Designing a nanobody against 8-oxo-dGTP diphosphatase

This site on 8-oxo-dGTP diphosphatase from Chloroflexota poses a problem of mixed chemistry. A binder meets the target's aromatic Phe77 and Trp126, its charged Lys39 and Asp86, and exposed backbone that needs hydrogen-bond partners once water is displaced. All binding effects and structures described here come from a structure prediction model, not from experiments.

Target sequence: MKYIVNVEGAIVRGDQYLMIIRGQGEAHAGGALSFVGGKVETIENATDVLEETLRREIMEEVGIHVSEMSYVQSSHFIAGDDRVVDIVFLCRCEAGEPRIADLQEVESILWLTAAEVQEHSLCPSWTLAAMQRVEAPRHRLKW

Starting nanobody: QVQLVESGGGLVQPGRSLRLSCAASGYISEDVPMAWYRQAPGKQRELVASIASKSSKKYADSVKGRFTISRDNGKNTVYLQMNSLKPEDTAVYYCNVFFSRYWGQGTQVTVSS

Here is the predicted structure of the unmutated complex.
Amino acid sequence: MKYIVNVEGAIVRGDQYLMIIRGQGEAHAGGALSFVGGKVETIENATDVLEETLRREIMEEVGIHVSEMSYVQSSHFIAGDDRVVDIVFLCRCEAGEPRIADLQEVESILWLTAAEVQEHSLCPSWTLAAMQRVEAPRHRLKW
Amino acid sequence: QVQLVESGGGLVQPGRSLRLSCAASGYISEDVPMAWYRQAPGKQRELVASIASKSSKKYADSVKGRFTISRDNGKNTVYLQMNSLKPEDTAVYYCNVFFSRYWGQGTQVTVSS
């Protein structure tokens, strides 16, 4: 039995979220609108592993720094032999311009409002569900 | 890695229906996010339909109103009901869970007169 621990970042600047279209030939859910994120790897340090994994994935995929991270939700799924914990953070981006830093994993970068994400034709149901959960914390934190 | 096997494809005339099945190699919890994709020759794989829960479903604009994704309660199977098929729906159809990079062989759907 093994666990996959996946972290995702809802990166916000003003009222817009940084979204990516995932690459076709490499990534799961190729061609889908997604938050930036990735899996905890065995090479990570022992402390703050979720946050450090997410910071690394954000830098590797879109090349920016985030200033603050706030836990939003976690979910647990079982699929065959895999057990998955998926964790969503709200992340604040105050400065910097994102770029496609990993051409295999990222096809394009978009700044979208929550409404635009939810209505986007490439938005899968799990991205829509997560977006609905991040808006209340964003307003509460006045981000 | 979870193994998913697609079935139910075939050759059909325009306007007809097909039901695709996606069977997992073991237990799948009720809320595992899953999706159907398709890839036509010479084109990129595209998201067709996705399901996160019974009430959380999304569809590509090109199939909205014609295709329905569903999950069989008590089985490890997800379905894609495809109605009013068009030649443009011709493709290999794949299912996957959101966290897996494994792609099966898919099931061929051909819509031709």
């Amino acid at each position: 039995m093994k666990y996959i621990v996946n972290v995702e970042g809802a990166i916000v600047r003003g009222d817009q979220y940084l979204m990516i279209i995932r690459g076709q030939g490499e990534a799961h859910a190729g061609g889908a609108l997604s938050f930036v994120g990735g899996k905890v790897e065995t090479i990570e340090n022992a402390t703050d592993v979720l946050e450090e994994t997410l910071r690394r994935e954000i830098m590797e995929e879109v090349g920016i720094h985030v200033s603050e991270m706030s836990y939003v939700q976690s979910s647990h799924f079982i699929a065959g032999d895999d057990r998955v914990v998926d964790i969503v953070f709200l992340c604040r981006c105050e400065a910097g311009e994102p770029r496609i830093a990993d051409l295999q994993e990222v096809e394009s970068i978009l700044w979208l409002t929550a409404a635009e994400v939810q209505e986007h034709s490439l938005c899968p149901s799990w991205t829509l569900a997560a977006m609905q959960r991040v808006e209340a914390p964003r307003h509460r934190l006045k981000w | 890695q979870v193994q998913l096997v697609e079935s139910g494809g075939g050759l059909v005339q325009p306007g007809r229906s097909l039901r695709l099945s996606c069977a997992a190699s073991g237990y799948i919890s009720e809320d595992v996010p899953m999706a159907w994709y398709r890839q036509a020759p010479g084109k990129q794989r595209e998201l067709v339909a996705s399901i996160a829960s019974k009430s959380s479903k999304k569809y590509a604009d090109s199939v909205k109103g014609r295709f329905t994704i569903s999950r069989d309660n008590g089985k490890n199977t997800v379905y894609l009901q495809m109605n009013s098929l068009k030649p443009e729906d011709t493709a290999v159809y794949y299912c996957n869970v959101f966290f897996s990079r494994y792609w099966g062989q898919g099931t061929q759907v051909t819509v031709s007169s």

Numbering is sequential along each chain, not by an antibody scheme. Residues belong to the nanobody unless marked as the target's. The starting design, the first running best, lays its CDR1 loop along target residues 77 to 80, CDR2 against target Ser125, and CDR3 near target Asp86.

Problem: What follows from leucine in place of Ser29, threonine in place of Ser50 and tryptophan in place of Phe98?

Solution: Predicted binding is far weaker, with no reliable pose. Ser29 and Ser50 originally hydrogen-bond to target Ile78 and Ser125 respectively, while Phe98 rests against target Phe77, Asp86 and Trp126. Larger side chains may crowd these sites.

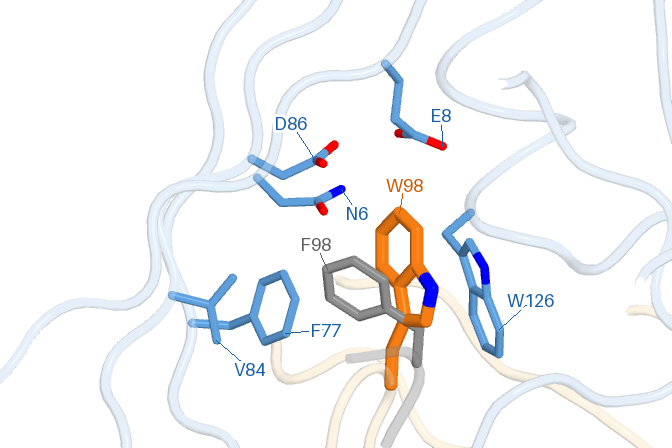
Tryptophan (orange) in place of Phe98 (gray), with target Phe77, Asp86 and Trp126 (blue). The close-ups each come from a single predicted structure, whose polar contacts are dashed; the text goes by what most predictions agree on, which may be fewer bonds.

Problem: What about leucine in place of Ile51, tyrosine in place of Ser56 and glutamate in place of Arg101?

Solution: Predicted affinity is higher, and this becomes the running best. Leu51 keeps the backbone bond to target Ser125. Where serine hardly reaches, Tyr56 lies against target Leu128 and Ala129 and hydrogen-bonds to target Gln132. Glu101 gives up a salt bridge to target Glu105 but removes a positive charge near target Lys39. Added packing, reduced repulsion or both may contribute.

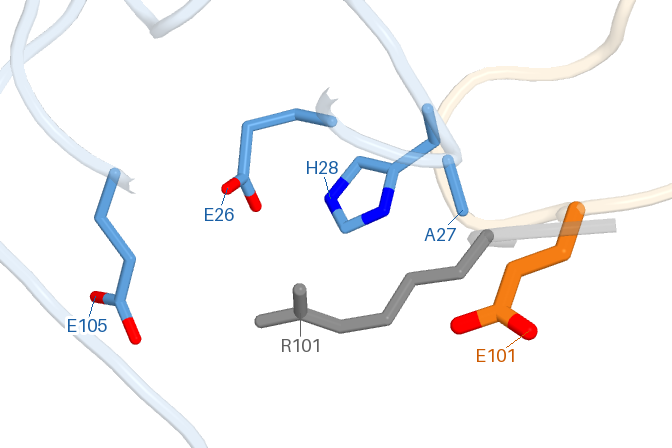
Glutamate in place of Arg101, with target Glu26, Ala27 and Glu105.

Problem: How do tyrosine in place of Ser29, phenylalanine in place of Val32 and valine in place of Phe99 fare?

Solution: Computed binding goes down sharply, and the placement is uncertain. In the running best, Val32 and Phe99 both touch target Phe77. New rings may overfill the CDR1 side while valine underfills the CDR3 side.

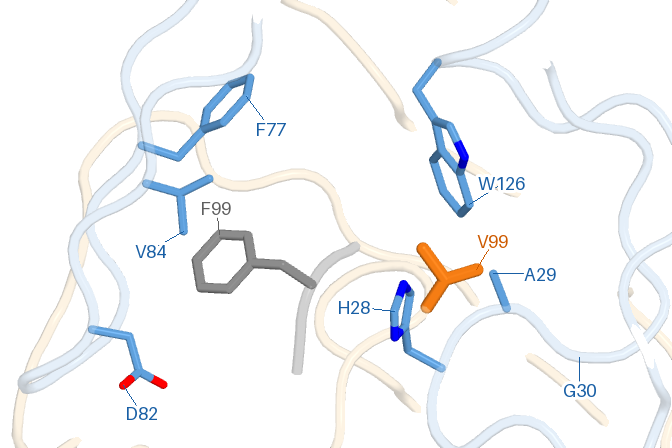
Valine in place of Phe99, overlaid on the earlier pose, with target Phe77 and Val84.

Problem: What happens with threonine in place of Ala52, tryptophan in place of Lys57 and leucine in place of Val97?

Solution: The variant is far inferior by the score and lacks a dependable pose. Lys57 and Val97 are peripheral, but Ala52 sits against target Ser125 and Trp126, where a branched side chain may not fit.

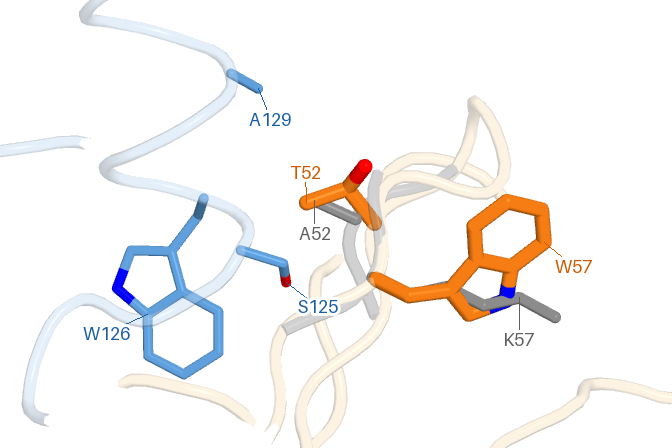
Threonine in place of Ala52 and tryptophan in place of Lys57, overlaid on the earlier pose, with target Ser125 and Trp126.

Problem: What results from asparagine in place of Tyr56, arginine in place of Lys58 and glycine in place of Phe99?

Solution: Predicted binding is weaker. Arg58 keeps lysine's hydrogen bonds to the target backbone and adds one to target Cys123. However, Asn56 loses tyrosine's contacts, and Gly99 has no side chain to cover target Phe77 and Val84. Lost packing plausibly outweighs the added bond.

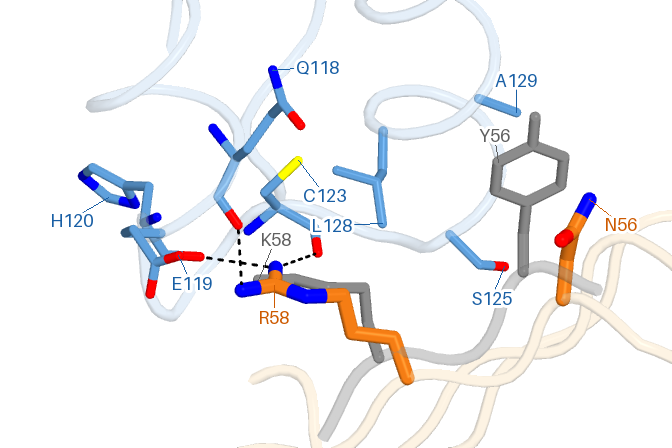
Arginine in place of Lys58 and asparagine in place of Tyr56, with target His120, Cys123 and Leu128.

Problem: What do leucine in place of Pro33 and proline in place of Lys57 do?

Solution: They are predicted to destabilize the complex greatly, leaving its geometry unresolved. Pro33 spans target Phe77 and Trp126, and its rigid ring suits aromatic faces. Losing it could matter, as could constraining CDR2 with a new proline.

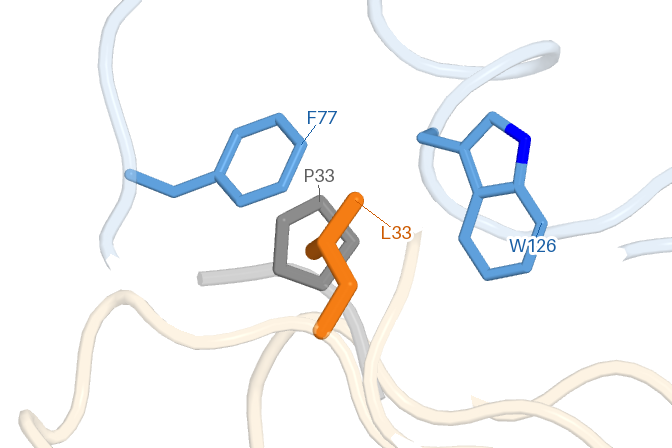
Leucine in place of Pro33, with target Phe77 and Trp126.

Problem: What about threonine in place of Ser29 and glycine in place of Ser100?

Solution: Predicted affinity is much lower, and no trustworthy pose emerges. Threonine keeps the hydroxyl that bonds to target Ile78, but its methyl might disturb the fit. Ser100 only grazes the target, though glycine could loosen CDR3. The contacts do not settle the cause.

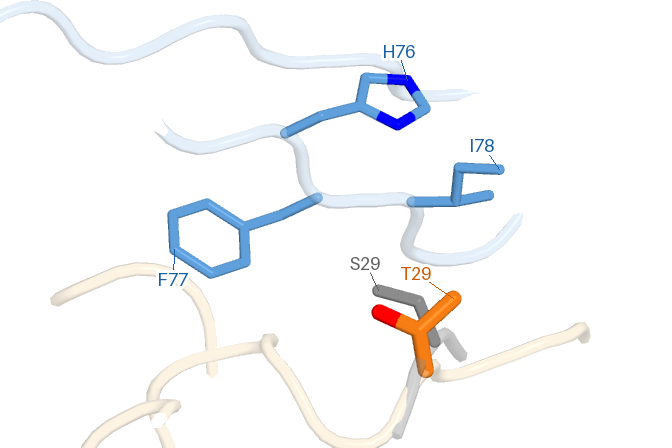
Threonine in place of Ser29, overlaid on the earlier pose, with target Phe77 and Ile78.

Problem: How do valine in place of Ala52 and proline in place of Lys58 fare?

Solution: Computed binding goes down steeply, without a clear pose. Proline cannot reproduce lysine's long reach to the backbone of target Gln118 and His120. Valine, like threonine earlier, may crowd target Ser125 and Trp126.

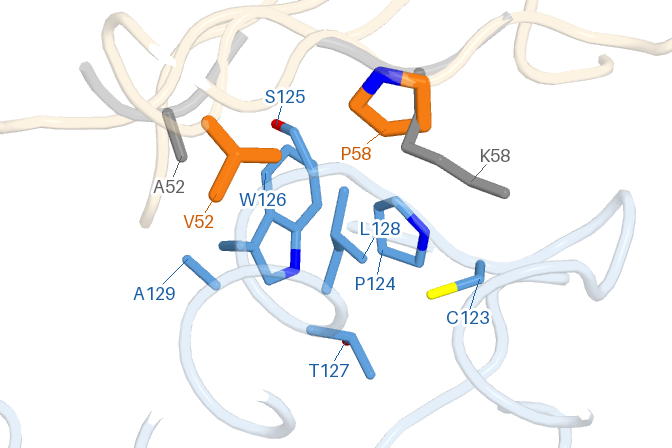
Proline in place of Lys58 and valine in place of Ala52, overlaid on the earlier pose, with target Cys123, Ser125 and Trp126.

Problem: What follows from histidine in place of Tyr27, tyrosine in place of Phe98 and arginine in place of Ser100?

Solution: Predicted binding is much weaker, and the new contacts are uncertain. Histidine may cover target Ile78 less well, Tyr98 may bury a hydroxyl near target Trp126, and Arg100 adds bulk and charge to CDR3.

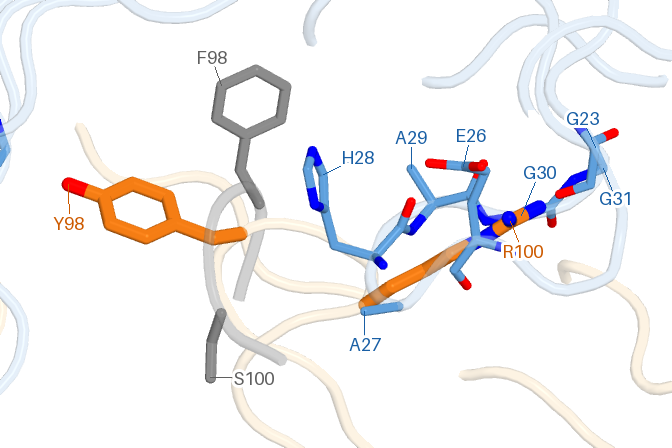
Tyrosine in place of Phe98 and arginine in place of Ser100, overlaid on the earlier pose, with target His28 and Phe77.

Problem: What happens with asparagine in place of Tyr56 and leucine in place of Phe99?

Solution: Computed binding goes up, making this the running best. Asn56 again sheds tyrosine's contacts. Leu99 meets target Asn6 and Asp86 instead of target Phe77 and Val84, while framework Leu47 gains target Leu122 and the Asp61 backbone bonds to target Ser121. Leucine may let the nanobody settle differently while keeping packing that glycine cannot offer, although neither substitution is tested alone.

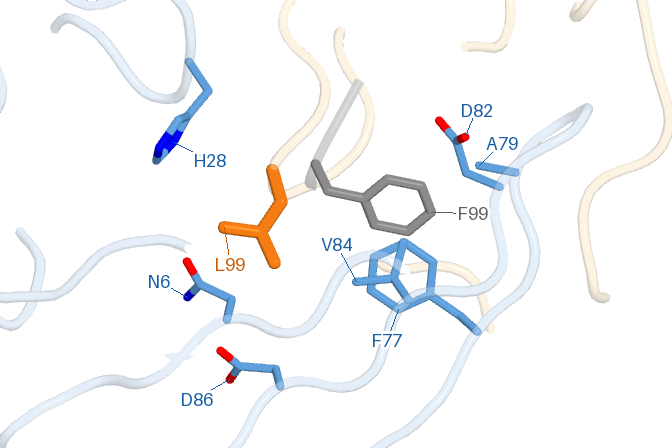
Leucine in place of Phe99, with target Asn6, Phe77, Val84 and Asp86.

Problem: What do glycine in place of Ser29 and asparagine in place of Leu99 do?

Solution: Predicted affinity is far lower. Gly29 loses both the backbone and side-chain hydrogen bonds to target Ile78. Asn99, leucine-sized but polar, leaves target Asn6 and Asp86. Both loops appear to lose their grip.

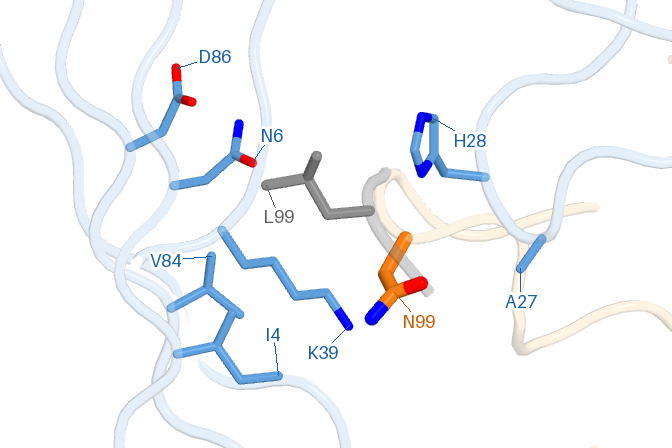
Asparagine in place of Leu99, with target Asn6, His28 and Asp86.

Problem: What results from glutamate in place of Ser29, arginine in place of Val32 and serine in place of Leu51?

Solution: By the score, this variant is far inferior. Yet Glu29 keeps the bonds to target Ile78, Arg32 still touches target Phe77, and position 51 stays marginal. Val97 loses target Phe77 and Asp61 its bond to target Ser121, but the contacts explain the drop poorly. Burying new charges may be costly.

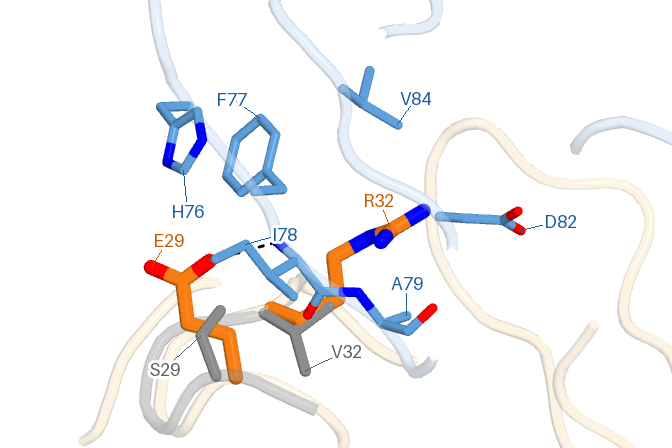
Glutamate in place of Ser29 and arginine in place of Val32, with target Phe77, Ile78 and Ala79.

Problem: What about threonine in place of Ala52, asparagine in place of Lys57 and tyrosine in place of Leu99?

Solution: Together they are predicted to destabilize the complex severely, with no credible pose. Crowding at position 52 is again plausible, and tyrosine may be too long for leucine's place beside target Asn6 and Asp86. Lys57 has little contact to lose.

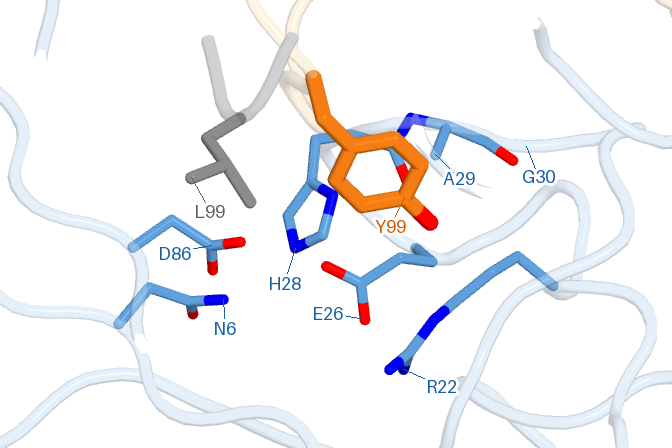
Tyrosine in place of Leu99, overlaid on the earlier pose, with target Asn6 and Asp86.

Problem: How do tryptophan in place of Tyr27, glutamate in place of Ile28 and tyrosine in place of Ser100 fare?

Solution: Predicted binding is far weaker. Tyr100 gains hydrogen bonds to target Ala79 and Asp82, but Trp27 loses the backbone bond to target Gly80, Glu28 leaves target Ala79, and Ser29 loses its backbone pairing with target Ile78. The new CDR3 contacts apparently cannot repay the disruption of CDR1.

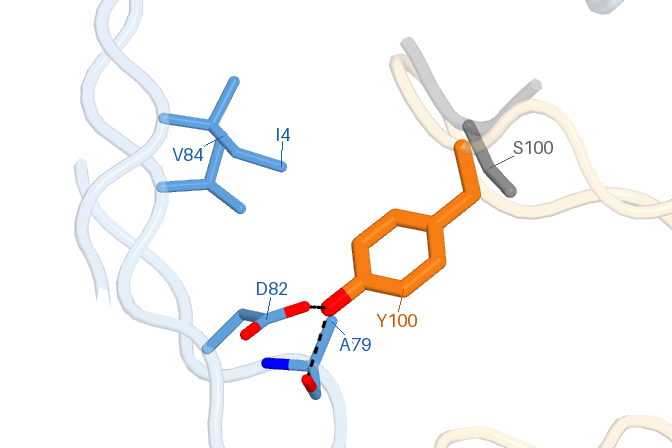
Tyrosine in place of Ser100, with target Ala79 and Asp82.

Problem: What follows from glycine in place of Tyr27, proline in place of Ser29 and valine in place of Leu99?

Solution: Computed binding goes down heavily, and the pose is doubtful. Glycine removes the ring lying on target Ile78, and proline has neither a hydroxyl nor an amide hydrogen to offer that residue. Valine may fall short of target Asn6 and Asp86.

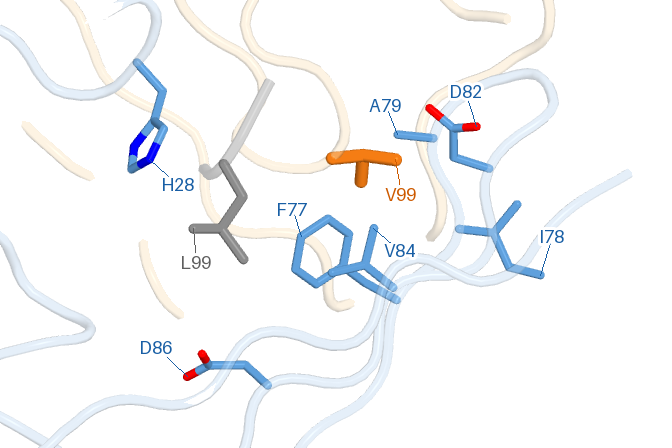
Valine in place of Leu99, overlaid on the earlier pose, with target Phe77, Val84 and Asp86.

Problem: What happens with threonine in place of Leu51, valine in place of Phe98 and serine in place of Leu99?

Solution: Predicted affinity is much lower, with no reliable placement. Leu51 scarcely meets the target, so the likelier cause is shrinking the CDR3 pair that covers target Asn6, Phe77, Asp86 and Trp126.

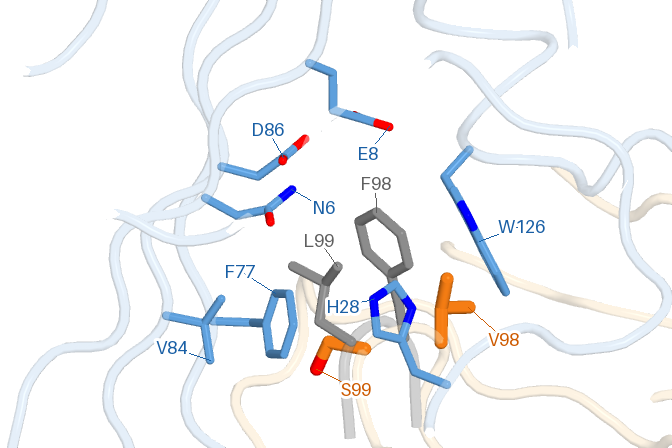
Serine in place of Leu99 and valine in place of Phe98, with target Asn6, Phe77, Asp86 and Trp126.

Problem: What results from asparagine in place of Ile28, arginine in place of Leu51 and leucine in place of Phe98?

Solution: The variant is far inferior by the score and cannot be placed with confidence. Asparagine may suit target Ala79 less than nonpolar isoleucine, arginine may disturb CDR2, and leucine offers no ring to target Phe77 and Trp126.

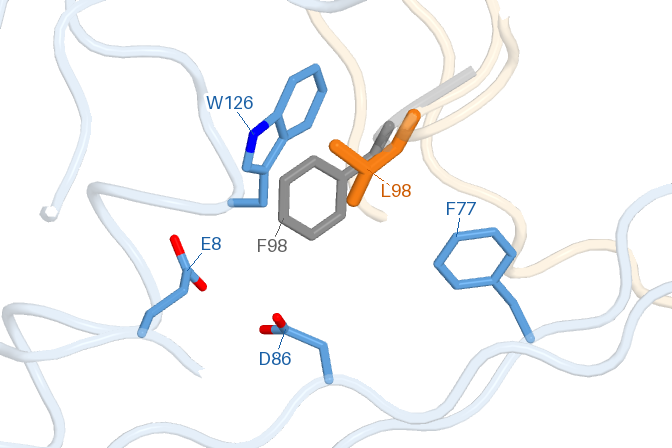
Leucine in place of Phe98, with target Phe77, Asp86 and Trp126.

The overall best carries leucine in place of Ile51, asparagine in place of Ser56, leucine in place of Phe99 and glutamate in place of Arg101. Its predicted binding is far stronger than the starting design's, and its confidently modelled interface includes a salt bridge from Glu101 to target Lys39.

Final nanobody: QVQLVESGGGLVQPGRSLRLSCAASGYISEDVPMAWYRQAPGKQRELVASLASKSNKKYADSVKGRFTISRDNGKNTVYLQMNSLKPEDTAVYYCNVFLSEYWGQGTQVTVSS

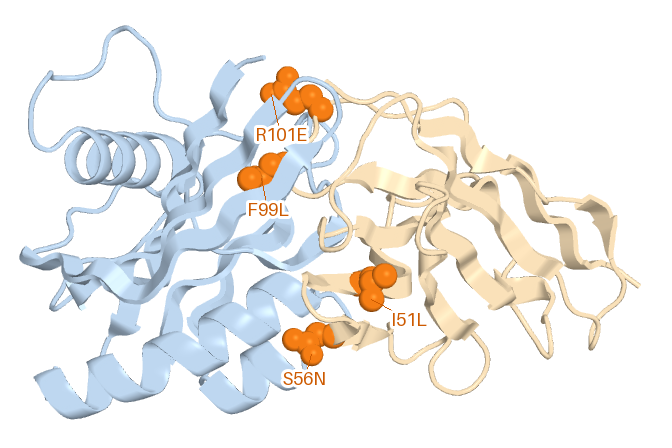
The final complex, with the target pale blue, the nanobody pale orange and substituted side chains as orange spheres.

Because substitutions always come in groups, preferences at single positions are inferences. The predictions favor a CDR1 that pairs with the backbone of target Ile78 and Gly80 through Ser29 and Tyr27, with nonpolar Ile28 between them. They favor covering target Phe77 and Trp126 with compact Val32 and Pro33 and aromatic Phe98. Around target Ser125, they favor small Ser50 and Ala52 and a long hydrogen-bond donor at 58. In CDR3, they favor leucine at 99 and an acidic residue at 101, facing target Lys39. Position 56 needs little contact. The changes to avoid, as modelled, are replacing Ser29 or Phe98, branching at 52, adding charge to CDR1, introducing prolines into CDR1 or CDR2, and making position 99 small or polar.